The target is a tyrosine-specific protein phosphatase domain-containing protein from Chloroflexota: MEHVYWVWNDLLAGRSGPTRAPWNAQTLYAGGIRAVVSLAQEVNVEDLTAYGILHYRGEFPPLSLFSEGMRKAFIYMALPVWRFIDTQVTAGKPTLVHCFAGQDRTGVILSGYLVTYQGLDPEKAIAQVRAVNPLVMREEGYEATVHLLSPNKLPDPRTLL

The starting binder is a nanobody: QVQLQESGGGLVQAGGSLRLSCAASGSGITLLNAGWYRQAPGKLRELVAAIDSKGLTDYADSVKGRFTISRDNAKNTVYLQMNSLKAEDTAVYYCNAWIVRNGLASYYWGQGTQVTVSS

Residues are numbered sequentially along each chain, without an antibody numbering scheme. The site is largely nonpolar, combining a target loop that bears Phe60, Pro61, Pro62, Leu63 and Phe66 with a helical surface that bears Met70, Ala73, Tyr76 and Met77. The target's Gln41 and Leu161 also take part. All three binder CDRs and part of the framework meet this surface.

All structures and shifts in binding are computed, and none has been confirmed by measurement. Each round alters the best design so far, called the reference.

In round 1, with Leu56Tyr in place, the binder is predicted to bind about as well as before. Either side chain at this CDR2 position only grazes the target's Phe66 and Ser67, so the ring appears to add little. The starting design remains the reference.

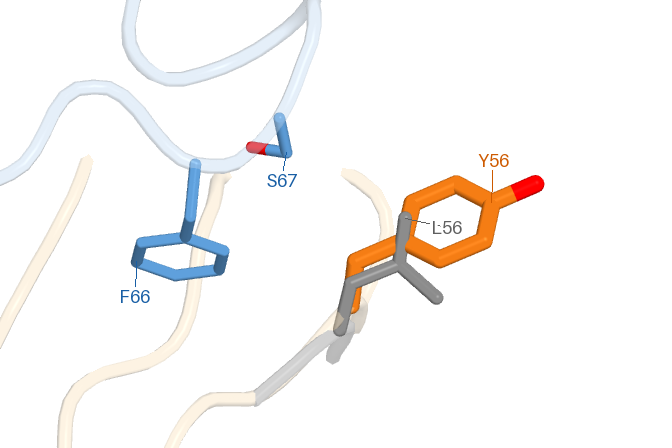
Leu56Tyr beside target Phe66 and Ser67, with the old side chain gray, the new one orange and the target residues blue. The close-ups each come from a single predicted structure, whose polar contacts are dashed; the text counts only contacts that most of the models share.

In round 2, the Trp98Val and Ser106Asn mutant is expected to bind more strongly than the reference. In CDR3, Trp98 lies against target Pro61, Leu63, Ala73, Phe74 and Met77, whereas valine keeps only Pro61 and Met77. Asn106 brushes target Met77, where serine had no lasting contact. The bulky indole may have fitted awkwardly, but neither change can be credited alone. Both are carried forward.

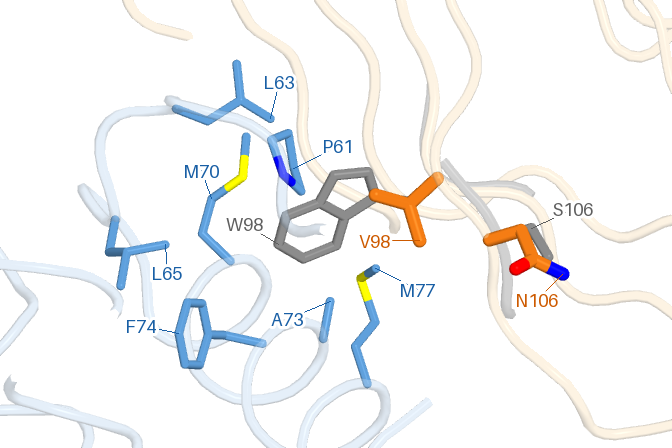
Trp98Val and Ser106Asn, with target Pro61, Leu63, Ala73, Phe74 and Met77.

In round 3, the predicted grip of the Asp52His and Ala105Phe variant loosens sharply. Asp52 in CDR2 hydrogen-bonds to target Ser67 and rests against Gly69 and Met70, while Ala105 in CDR3 meets target Tyr76. The variant cannot be placed reliably, so a lost hydrogen bond and crowding by the rings are only possible explanations. Both changes are dropped.

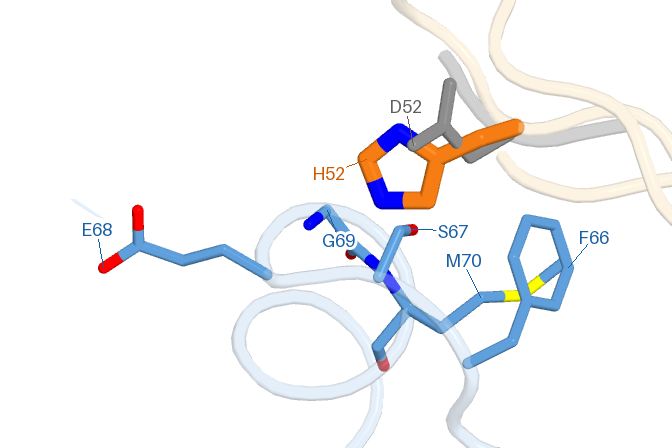
Asp52His, overlaid on the earlier design's pose, with target Ser67, Gly69 and Met70.

With Ile51Leu and Tyr107Asp in round 4, the binder is predicted to bind far worse. Ile51 in CDR2 scarcely reaches target Met70, but Tyr107 in CDR3 sits against target Phe60 and Pro61. The variant has no dependable modelled orientation. Loss of the aromatic ring seems the likelier cause, and the reference stands.

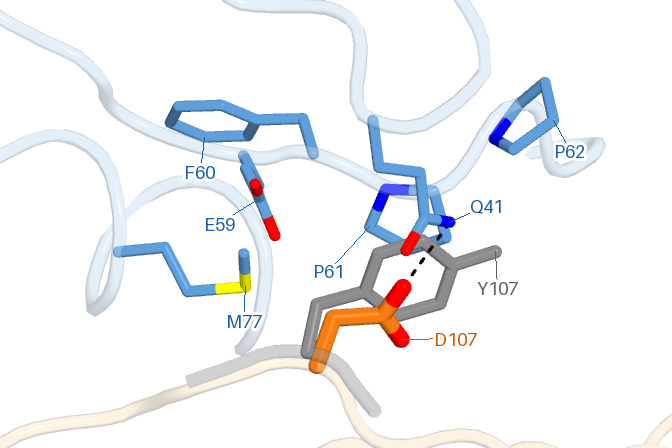
Tyr107Asp, with target Glu59, Phe60 and Pro61.

The Asp58Gly and Leu104Arg mutant of round 5 is expected to bind more weakly than the reference. Glycine removes a CDR2 negative charge near target Glu140, but also gives up most of the packing against target Phe66. Position 104 in CDR3 skims target Tyr76 before and after, and binder Tyr37 gains contact with target Pro62. Either change could be responsible, and neither is kept.

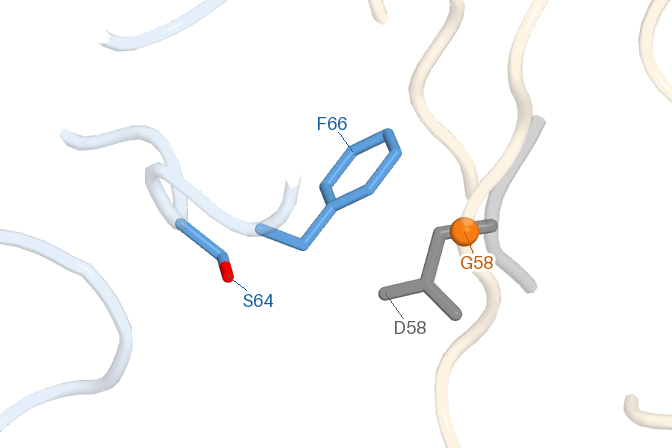
Asp58Gly, with target Ser64 and Phe66.

Round 6 makes Tyr107Asp alone, and the computed grip loosens greatly. Aspartate still touches target Pro61, but loses Phe60 and brings a negative charge near Glu59. Lost nonpolar packing and charge repulsion probably outweigh a new contact between binder Leu47 and target Leu63. This change, enough by itself to account for round 4, is rejected.

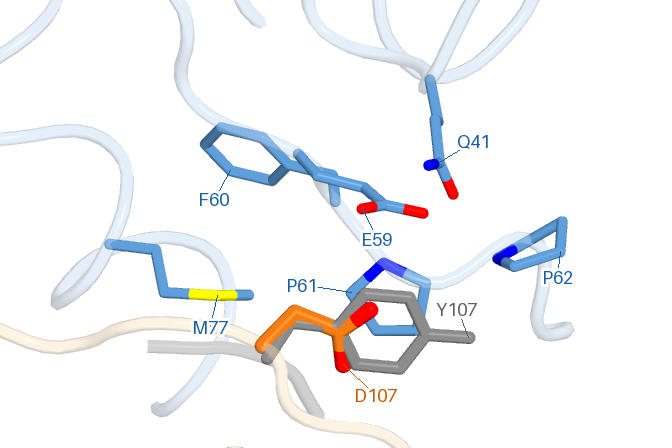
Tyr107Asp, with target Gln41, Glu59, Phe60, Pro61 and Met77.

With Leu104Trp in round 7, the binder is predicted to bind worse. Leucine makes only glancing contact with target Tyr76, and tryptophan finds no steady partner. So small a difference in contacts does not explain the decline. Leucine stays.

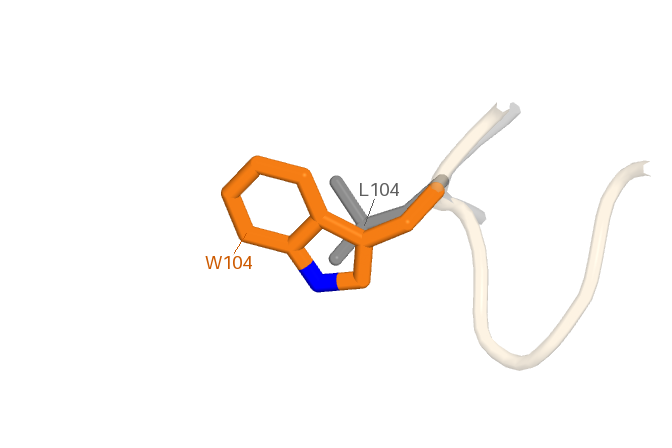
Leu104Trp, with no target residue near enough to be drawn.

In round 8, the Asp58Glu and Tyr107Arg mutant is expected to bind far more weakly than the reference. No trustworthy arrangement of the complex emerges. Glutamate lengthens the acidic side chain that lay against target Phe66, while arginine puts a charge where a ring met target Phe60 and Pro61. Given round 6, position 107 is the stronger suspect, although the changes are not separated. Neither is retained.

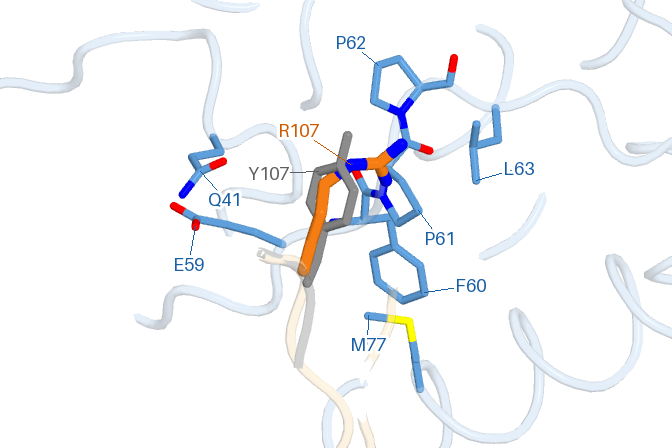
Tyr107Arg, overlaid on the earlier design's pose, with target Glu59, Phe60, Pro61 and Leu63.

The predicted grip of the Asn33Tyr variant in round 9 loosens markedly. Asn33 in CDR1 rests on target Met70, and tyrosine reaches Leu63 as well. Binder Leu32 gains target Tyr76, but binder Tyr37 loses target Leu63, and binder Asp58 is no longer close to target Glu140. The larger ring may displace its neighbors, which would make the added contacts a poor guide to fit. Asparagine remains.

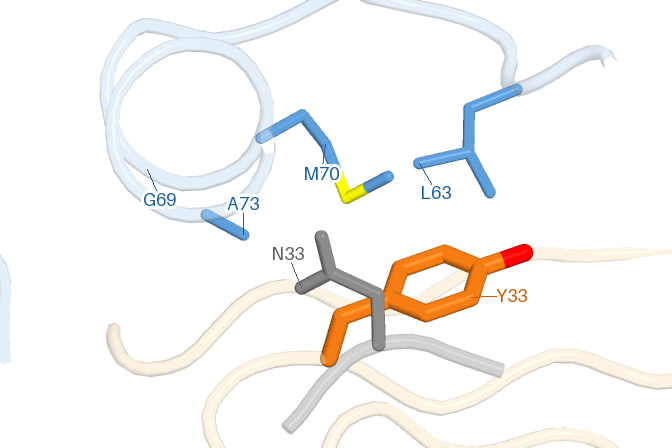
Asn33Tyr, with target Leu63, Gly69, Met70 and Ala73.

With Tyr107Phe in round 10, the binder is predicted to bind far better. The ring keeps target Phe60 and Pro61 and adds Leu63 and Met77. Without its hydroxyl, it can probably settle among these nonpolar groups at a lower cost in shed water.

Elsewhere, binder Asn33 gains a hydrogen bond to the backbone of target Gly69, and binder Tyr37 trades target Leu63 for Pro61 and Pro62. Binder Asp58 is no longer near target Glu140, and the backbone of binder Gly103 loses its hydrogen bond to target Tyr76. This variant becomes the reference.

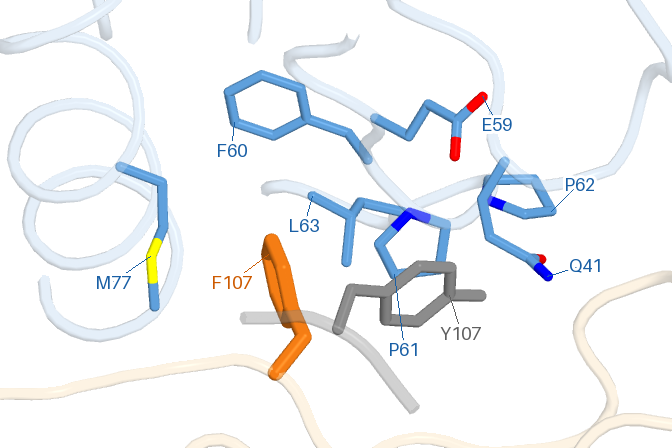
Tyr107Phe, with target Phe60, Pro61, Leu63 and Met77.

The Leu32Phe and Asn33Asp mutant of round 11 is expected to bind much more weakly than the reference. In CDR1, Leu32 lies against target Leu161, while Asn33 bonds to the backbone of target Gly69 and touches Met70. Aspartate lacks the amide's hydrogen-bond donor and phenylalanine needs more room, but with no reliable placement the cause remains uncertain. Both changes are discarded.

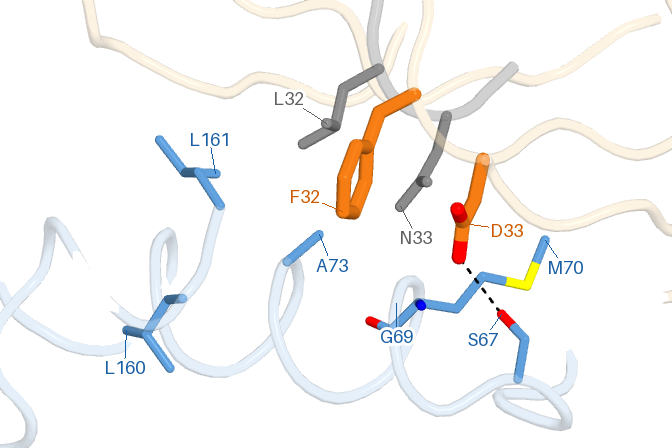
Leu32Phe and Asn33Asp, with target Gly69, Met70 and Leu161.

In round 12, the modelled grip of the Asn106Tyr variant loosens greatly. Both side chains merely brush target Met77, so the local contacts offer no explanation. Packing shifts elsewhere: despite some gains, the binder's framework residues Tyr37, Leu44 and Leu47 lose target Pro61, Phe100 and Ser64, respectively. The binder may sit differently as a whole, and Asn106 is kept.

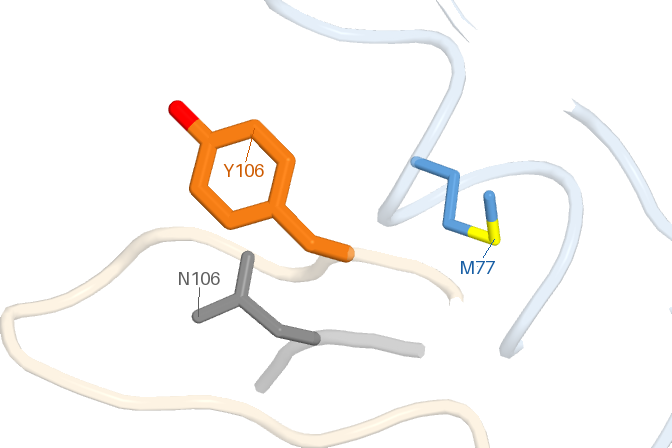
Asn106Tyr, with target Met77.

With Val98Phe in round 13, the binder is predicted to bind better. Valine by now hardly reaches target Met77, whereas phenylalanine presses against Ala73, Tyr76, Met77 and Leu161. This packing apparently outweighs the loss of binder Tyr37's hydrogen bond to the target Pro62 backbone and of binder Phe107's contact with target Phe60. Phenylalanine may fill space that valine leaves empty without the bulk of tryptophan, though the two rings are never compared directly. The change is carried forward.

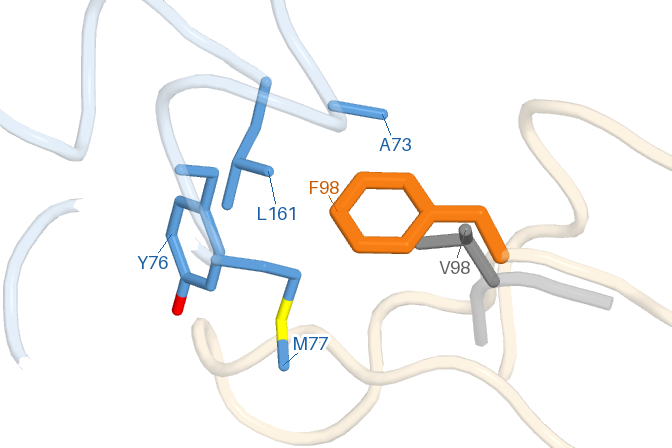
Val98Phe, with target Ala73, Tyr76, Met77 and Leu161.

In round 14, the predicted grip of the Leu56Ile and Asp58Gly variant neither tightens nor loosens appreciably. Isoleucine sits more closely against target Phe66 and Ser67, while glycine gives up a hydrogen bond to target Ser64 and most of the contact with Phe66. Gain and loss may cancel, or both may be small. The reference is unchanged.

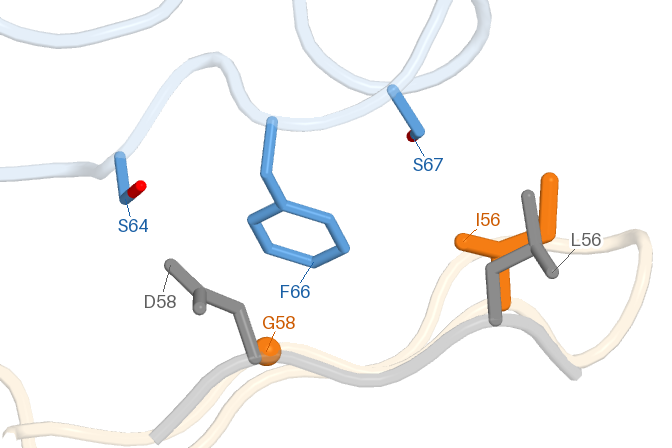
Leu56Ile and Asp58Gly, with target Ser64, Phe66 and Ser67.

With Ile51Val in round 15, the binder is predicted to bind much the same. Both branched side chains only graze target Phe66, so trimming one carbon probably matters little to the interface. Isoleucine stays.

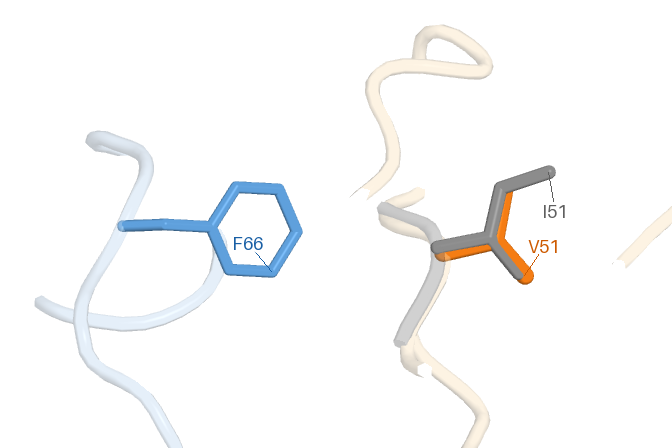
Ile51Val, with target Phe66.

In round 16, the Asp58Tyr and Gly103Ser mutant is expected to bind about as the reference does. Tyrosine replaces the hydrogen bond to target Ser64 with packing and keeps Phe66, perhaps an even exchange. Position 103 in CDR3 still just skims target Tyr76 and Leu161, and binder Leu47 gains target Leu63. Neither change is adopted.

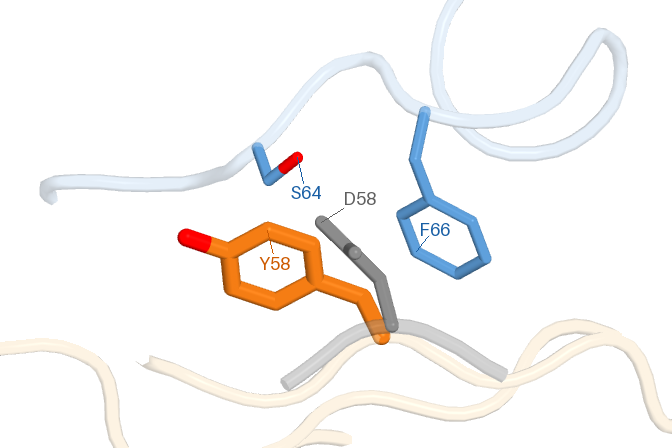
Asp58Tyr, with target Ser64 and Phe66.

The best design is therefore that of round 13. It differs from the start by Trp98Phe, Ser106Asn and Tyr107Phe, has a confidently modelled interface, and is predicted to bind far better.

Its sequence is: QVQLQESGGGLVQAGGSLRLSCAASGSGITLLNAGWYRQAPGKLRELVAAIDSKGLTDYADSVKGRFTISRDNAKNTVYLQMNSLKAEDTAVYYCNAFIVRNGLANFYWGQGTQVTVSS

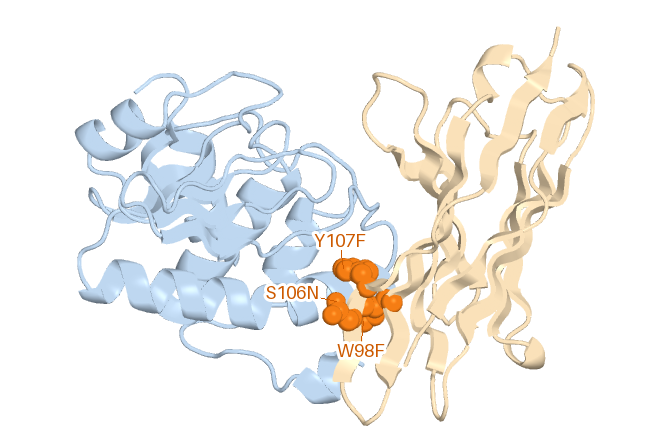
The final complex, with the target pale blue, the binder pale orange and the side chains that differ from the start as orange spheres.

Against this target, the predictions favor nonpolar rings of moderate size in CDR3: Phe107 against target Pro61 and Met77, and Phe98 against target Ala73, Tyr76, Met77 and Leu161. Around them, they favor keeping compact hydrogen-bonding residues, with binder Asn33 facing the backbone of target Gly69 and binder Asp52 facing target Ser67, although Asp52 is never changed alone. In the model, binder Leu32, Val100 and Ala105 gather around target Leu161, and the framework contributes Tyr37, Leu44, Leu47 and Trp109. Binder positions 51, 56, 58 and 103 appear more permissive, though the evidence for the last two comes from paired changes.

The predictions disfavor aspartate, and probably any charge, at binder position 107, where even tyrosine's hydroxyl appears costly. They also disfavor the large aromatic side chains tried at binder positions 33, 104 and 106. A ring is favored where the target offers a nonpolar surface with room to receive it.